# Fitting a nanobody to a DUF5050 surface

The site on this DUF5050 domain-containing protein from Lachnospiraceae poses a mixed chemical problem. Aliphatic and aromatic side chains offer a greasy surface to cover, but tyrosine hydroxyls, exposed backbone and an arginine need polar partners or continued access to water.

The target sequence: MDALILTSKISFDGENIFYKNRQSVLTRYNVSRGETTLYENIIARDFCMDEQSIYYVSRTDGGGVYSCDKDGNNKKLIGNVPAMSVTCDADNIYVLAGESGKEIVFSKSGW

The starting binder, a 113-residue nanobody: DVQLQASGGGSVQAGGSLRLSCVASQNIFEYMILGWYRQVPGSQRERVALIFGELIVYAGSVEGRFTISRDNAKNSIYLQMNNLKPEDSAVYYCRATIDGEYWGQGTQVTVSS

Structure prediction before any mutation:
């Protein structure tokens, strides 16, 4: 059992469950079909979602905070910051910086 | 490799209750997607309930009547089925999603009018 998995977020949009698997790969599980899809190029420390997008803290690509659509396409760098966690509301993405615990705010419209 | 053994089915009159059990051959953990599906002959299996960490999802037709739970110490998943209706008659299968998909052998539930 991996303690990081026990604290990982789970997002459910009524059709798919989004989570990190035991290798920190973003994973989608369709509840109706019982099908699992791995986002093999998204290895994340943390993630969150809104209705259109996934926002994640990457463990690869030199780190950083990224967005993509719900299929994992249209990847964009939001901020090149060492981060531990990410969450969002309607307008903003909130990132907890690594060592300091400082909150950094990115506008969803500003990248 | 995970083996799942489902049990607790039987015959009951409408309005009655049954509790299904599913025992896994290995420990079950919070990172597993665990669930119950059911199948009527000639139809595809349909999701009845699943549990994944704190997330629980039910089919609309059973919400409020069925309760999924787990007991990690006993490697077991349960489905408490209350206020049973004839349309709940089916073979019930437990399922676990880990690095692969694992199914129990099924247990028959028959609800008579």
């Amino acid at each position: 059992m991996d303690a990081l998995i026990l604290t990982s977020k789970i997002s459910f949009d009524g059709e798919n469950i989004f989570y990190k698997n035991r290798q920190s790969v973003l994973t989608r599980y369709n509840v109706s079909r019982g099908e699992t899809t791995l986002y093999e190029n998204i290895i994340a420390r943390d993630f969150c979602m809104d209705e259109q997008s996934i926002y994640y803290v990457s463990r690869t690509d030199g780190g950083g905070v990224y967005s993509c659509d719900k299929d994992g396409n249209n990847k964009k760098l939001i901020g090149n910051v060492p981060a531990m966690s990410v969450t969002c509301d309607a307008d903003n993405i909130y990132v907890l910086a690594g060592e300091s615990g400082k909150e950094i705010v990115f506008s969803k419209s500003g990248w | 490799d995970v083996q799942l053994q489902a049990s607790g089915g039987g015959s009951v009159q409408a309005g009655g209750s049954l509790r299904l059990s599913c025992v896994a051959s290995q420990n079950i953990f919070e990172y597993m997607i665990l669930g119950w599906y059911r199948q009527v002959p000639g139809s595809q299996r349909e999701r009845v309930a699943l549990i994944f960490g704190e997330l629980i999802v039910y089919a609309g037709s059973v919400e409020g009547r069925f309760t999924i739970s787990r007991d990690n110490a006993k490697n077991s998943i349960y489905l408490q089925m209350n206020n049973l209706k004839p349309e709940d008659s089916a073979v019930y299968y437990c399922r676990a999603t880990i690095d692969g998909e694992y199914w129990g052998q099924g247990t028959q539930v028959t609800v008579s009018s």

All structures and changes in binding came from computation, not from experiment. Numbering is sequential along each chain and follows no antibody scheme.

In the starting model, the binder's CDR2 covered target I10, F12, I17, Y19 and V31. From CDR1, I33 rested against target Y19 and Y29, and Y31 against target I5 and R22. In CDR3, R95 hydrogen-bonded to target Y29 and the G34 backbone, while D99 formed a salt bridge with target R22.

## I98->R

Computationally, the mutant carrying I98->R bound less favorably than the starting design. This CDR3 isoleucine had only grazed target R22, whereas arginine lay against target Y19 and hydrogen-bonded to the K20 backbone. Those contacts may not have repaid the cost of desolvating a positive charge near the target's own arginine.

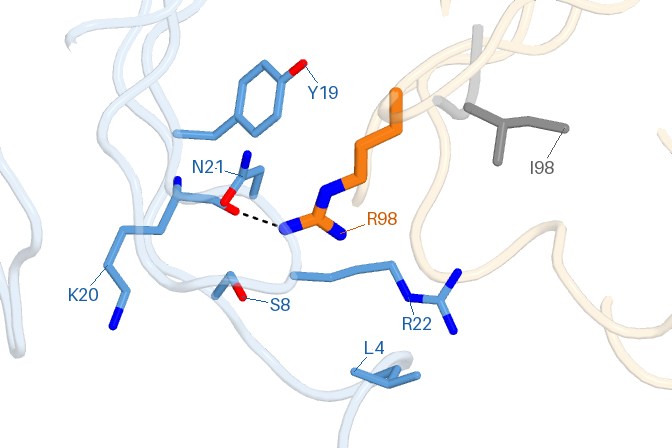
I98->R, with the old side chain gray, the new one orange, and target residues including Y19, K20 and R22 blue. In every panel, a dashed line is a polar contact in that particular model; the discussion ignores those that don't recur across predictions.

## I33->T

Under I33->T, predicted affinity fell sharply from that of the starting design. Isoleucine had spanned target Y19 and Y29, and the mutant could not be placed reliably. A smaller, more polar side chain probably covered those rings poorly.

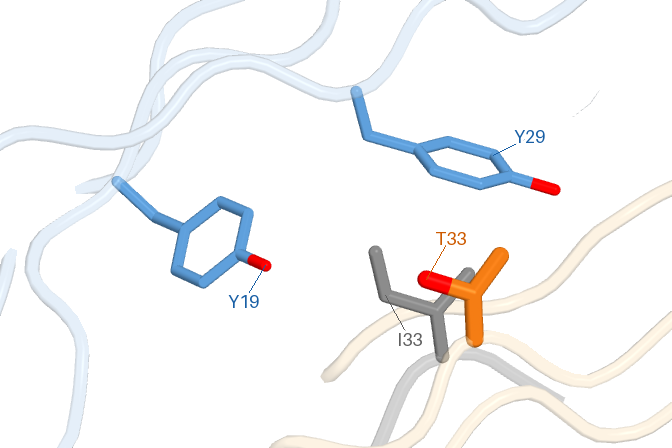
I33->T beside target Y19 and Y29.

## D99->F

D99->F was predicted to reduce affinity greatly relative to the start. It removed the carboxylate paired with target R22, and no dependable binding mode emerged. The lost charge and the added bulk could not be told apart as causes.

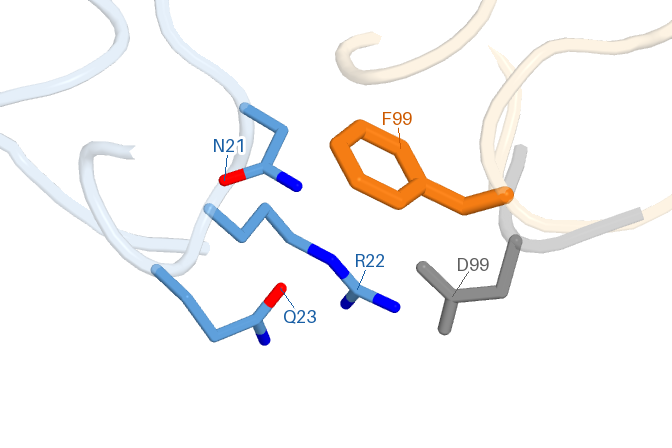
D99->F laid onto the earlier pose, near target N21, R22 and Q23.

## I33->Y

I33->Y was expected to lower affinity far below the starting level. The packing against target Y19 and Y29 gave way to an uncertain pose. Since threonine had also fared badly, the position seemed to need a nonpolar side chain of a particular size.

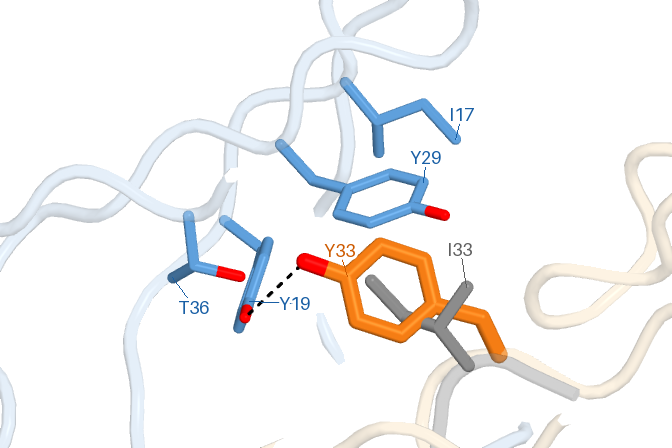
I33->Y among target I17, Y19, Y29 and T36.

## I28->Y and T97->D

The computed outcome of I28->Y with T97->D was a gain in binding, and this mutant became the current lead. Binder I28 had made no lasting contact, while tyrosine just reached target R22. Aspartate kept threonine's packing against target Y29 and added a hydrogen bond to it, as binder R95 lost its own. Binder I98 also settled against target R22. A carboxylate is a good acceptor for a phenolic hydroxyl, although either mutation could have supplied the gain.

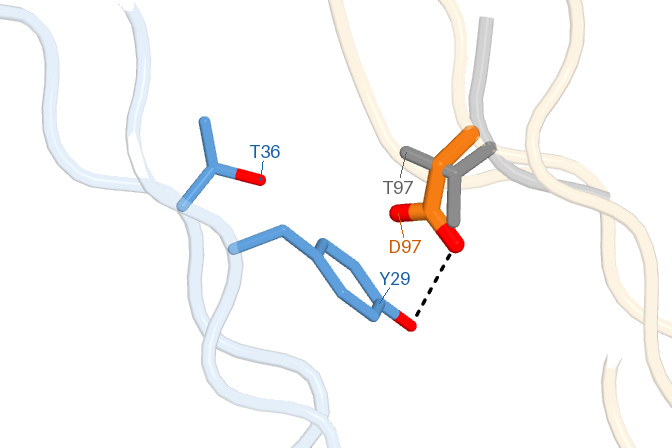
T97->D beside target Y29 and T36.

## V57->I

With V57->I added, modelled binding was better, and the mutation was carried forward. Both side chains met target F12 from CDR2, so the extra carbon plausibly improved the fit against that ring. The gain came even though binder L50 lost contact with target V31 and binder R47 lost its hydrogen bond to that residue's backbone.

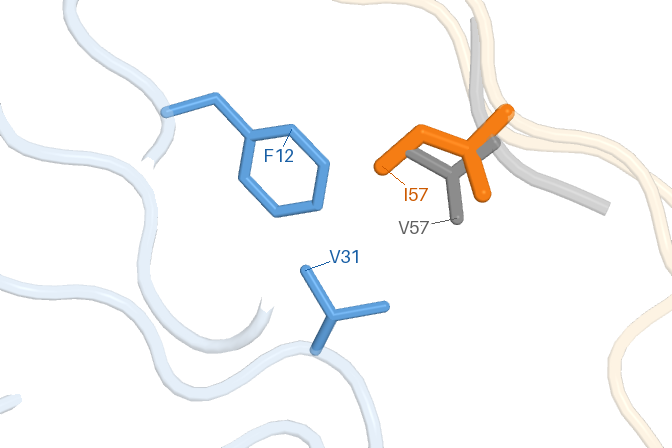
V57->I beside target F12 and V31.

## R95->L and D99->E

In the calculations, the mutant with R95->L and D99->E bound far less favorably than the current lead. Glutamate preserved the salt bridge to target R22, while leucine traded the hydrogen bond with the target's G34 backbone for packing against Y29. Binder Y28 and Y31 also left target R22, and binder D97 lost its hydrogen bond. Removing the arginine seemed the likelier cause, but it was not tested alone.

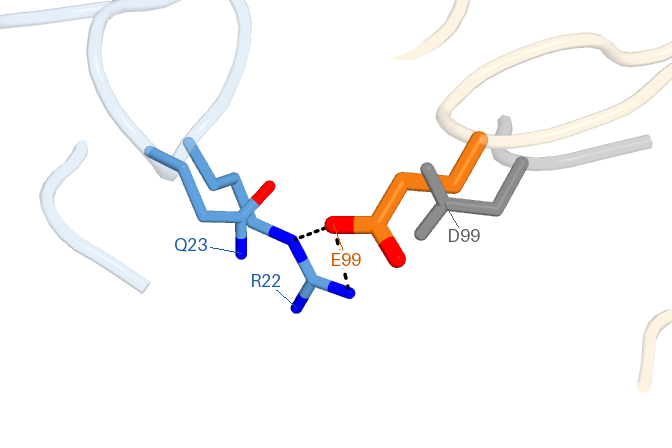
D99->E near target R22 and Q23.

## Y28->V

Under Y28->V, computed affinity dropped steeply. In the current lead the tyrosine lay against target R22, whereas valine found no stable partner. The hydrogen bond from binder D97 to target Y29 also disappeared. An aromatic face suits an arginine, and valine was presumably too short to replace it.

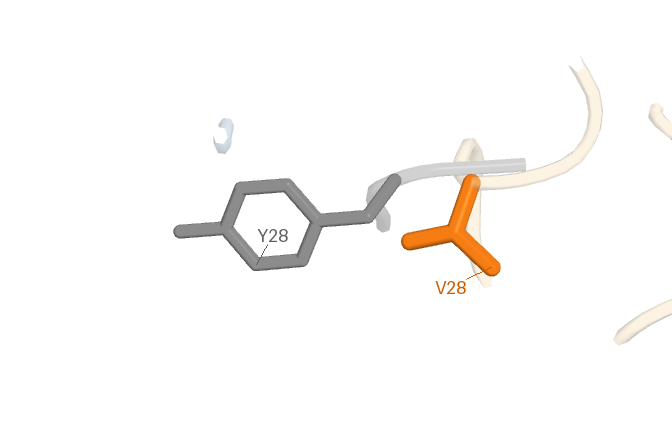
Y28->V, with the old binder laid onto the new pose and no target residue near enough to draw.

## I33->L and F52->W

Together, I33->L and F52->W were predicted to reduce affinity severely. The original pair had covered target I10, I17, Y19 and Y29, and the mutant had no trustworthy pose. Altered branching or the larger indole could each have disturbed this close packing.

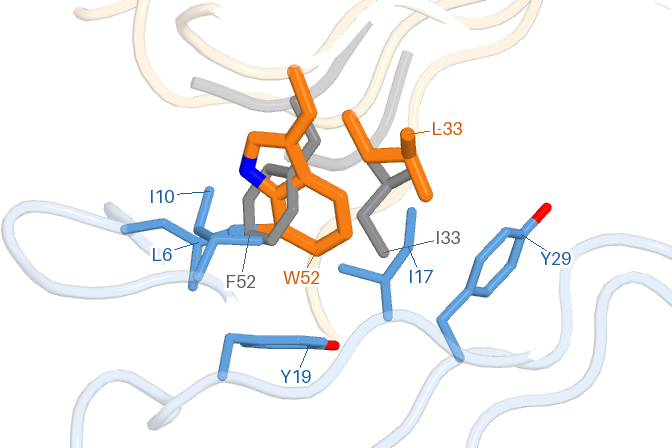
I33->L and F52->W with target L6, I10, I17, Y19 and Y29.

## Y28->S

Y28->S was expected to lower affinity. Serine replaced the ring's packing against target R22 with a hydrogen bond. Keeping some contact may explain why it cost less than valine, though a small hydroxyl was apparently no match for a broad aromatic face.

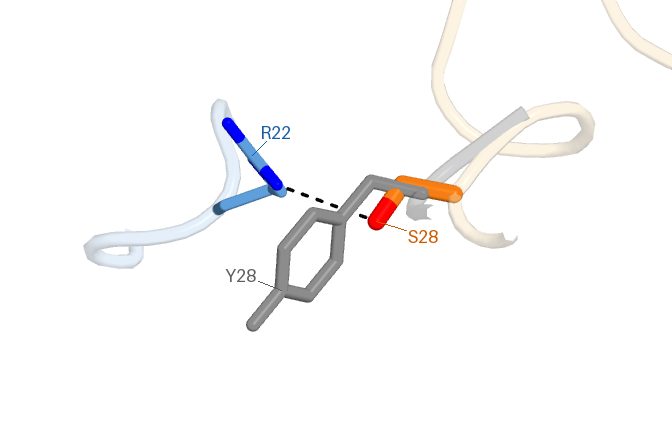
Y28->S beside target R22.

## Y31->L and I33->L

The predicted result of Y31->L with I33->L was a large loss of binding. Binder position 31 lost its hold on target R22, and position 33 kept target Y29 but gave up Y19. Binder D97 also disengaged from target Y29. The blame could not be divided, but hydrophobicity alone seemed insufficient for this part of CDR1.

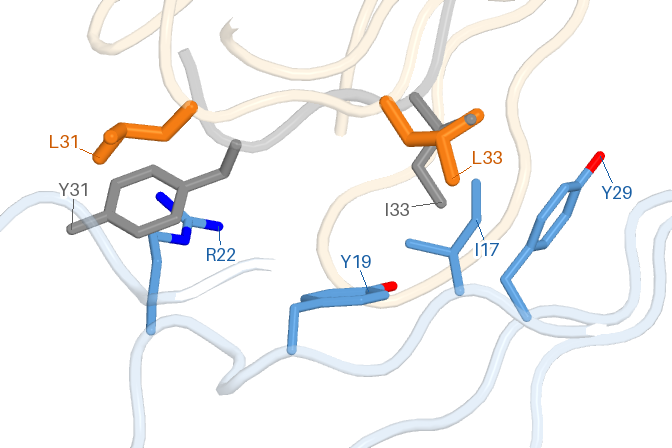
Y31->L and I33->L with target I17, Y19, R22 and Y29.

## Y28->Q and F52->L

Under Y28->Q and F52->L, modelled binding was much worse. Glutamine, like serine, hydrogen-bonded to target R22 in place of packing. Leucine retained target I10 and Y19 but no longer reached I17, which binder I57 now touched. The hydrogen bond from binder D97 was lost again. Removing either aromatic ring could have contributed.

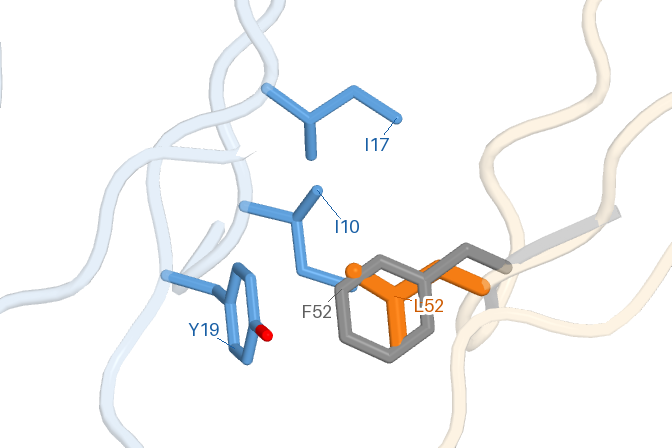
F52->L against target I10, I17 and Y19.

## I33->W and F52->L

Computationally, the mutant carrying I33->W and F52->L bound much more poorly than the current lead. The original residues had both leaned on target Y19, and with one enlarged and the other shrunk, no convincing complex was found. Their volumes apparently could not be traded in this way.

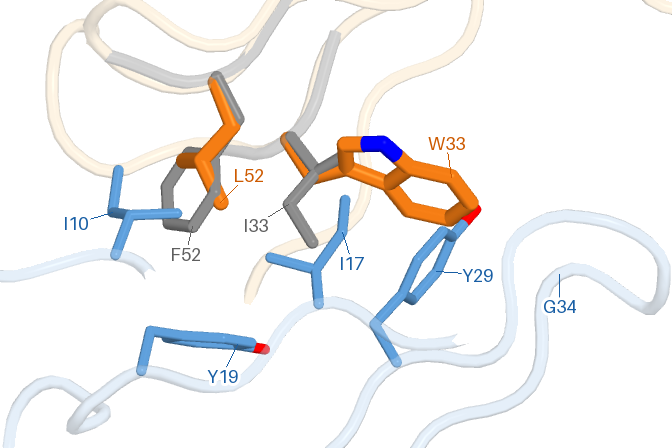
I33->W and F52->L laid onto the earlier pose, with target I10, I17, Y19, Y29 and G34.

## L34->M and I98->F

With L34->M and I98->F, predicted affinity went up, and both mutations joined the current lead. The contacts did not explain why. Neither residue at binder position 34 engaged the target consistently, and phenylalanine, like isoleucine, only brushed target R22. Binder D99 even lost its salt bridge to that arginine, suggesting that the ion pair was dispensable here.

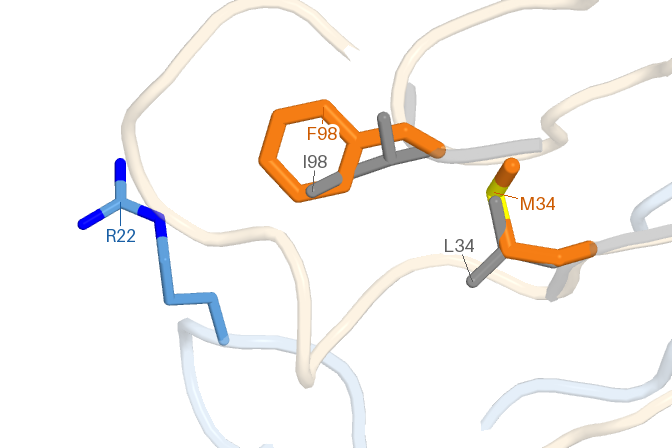
L34->M and I98->F with target R22.

## Y31->E and L55->I

Compared with the updated lead, Y31->E with L55->I was predicted to reduce affinity. Glutamate stayed against target R22 and added a salt bridge, while isoleucine kept leucine's contacts with target I10, F12 and I17. With no contact lost, the cause was unclear, though desolvating the charge or moving the branch point might have carried a cost.

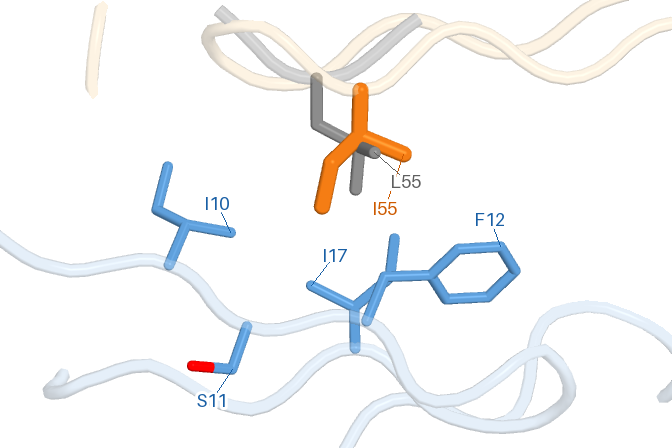
L55->I with target I10, S11, F12 and I17.

## L50->M and D97->E

L50->M with D97->E was expected to weaken binding. Binder position 50 moved from target I17 to Y29 and V31, and binder I57 lost the contact it had by then made with target V31. Glutamate still lay against target Y29 but hydrogen-bonded to T36 instead, leaving binder R95 to bond with the tyrosine. Either longer side chain may have overshot its best partner.

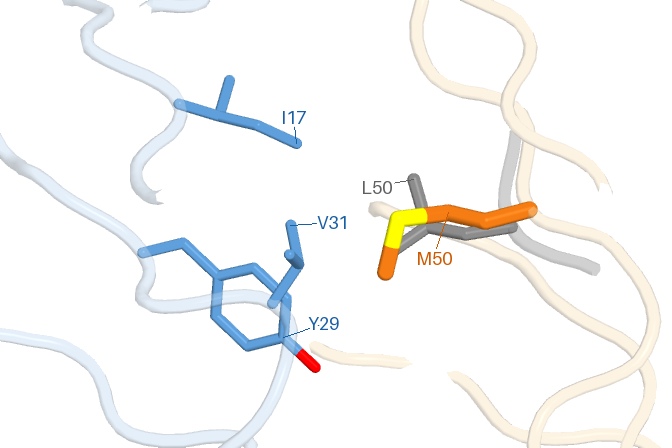
L50->M among target I17, Y29 and V31.

## I57->F

The computed outcome of I57->F was a heavy loss of binding. Phenylalanine kept target F12 but lost V31, while binder L50 gained contact with target Y29. Taken with the earlier valine, this suggested a space that isoleucine filled well and a rigid ring fitted badly.

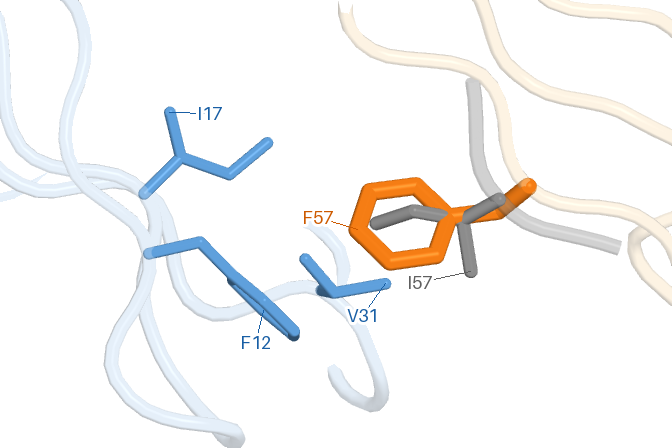
I57->F near target F12, I17 and V31.

## The final design and what the target favored

The best design carried I28->Y, L34->M, V57->I, T97->D and I98->F. It was predicted to bind far better than the start, with a confidently modelled interface.

Its sequence: DVQLQASGGGSVQAGGSLRLSCVASQNYFEYMIMGWYRQVPGSQRERVALIFGELIIYAGSVEGRFTISRDNAKNSIYLQMNNLKPEDSAVYYCRADFDGEYWGQGTQVTVSS

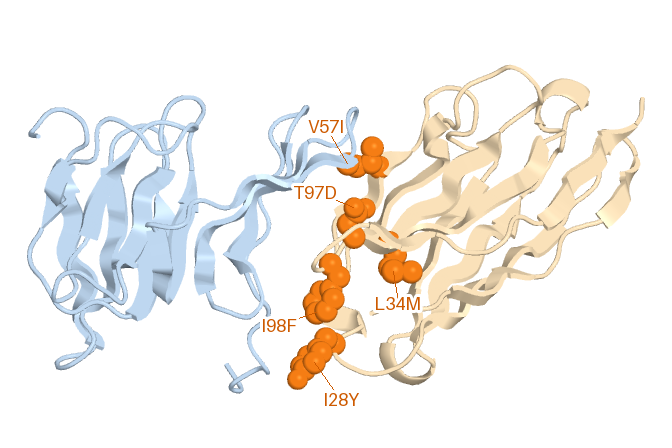
The final complex, with the target pale blue, the binder pale orange, and side chains that differ from the start as orange spheres.

The predictions favored a closely fitted hydrophobic center, with binder I33 across target Y19 and Y29, and binder F52 over target I10, I17 and Y19. Every mutant that altered either fared far worse, although F52 was never changed alone. Binder L50, L55 and I57 extended this cover toward target F12 and V31, and position 57 preferred isoleucine to both valine and phenylalanine.

Around that center, the models favored binder Y28 and Y31 against target R22, with the clearest evidence for a ring at position 28. They also retained binder R95 at the target's G34 backbone and the short carboxylate of binder D97 at target Y29. Support for these two came from paired mutations, as did the unexplained benefit of binder M34 with F98.

The predictions argued against resizing binder position 33, removing the interface aromatics, and placing arginine at 98 or phenylalanine at 57 or 99. A new hydrogen bond or salt bridge was no guarantee of better predicted binding, and the one designed-in hydrogen bond that was kept came with the existing packing preserved.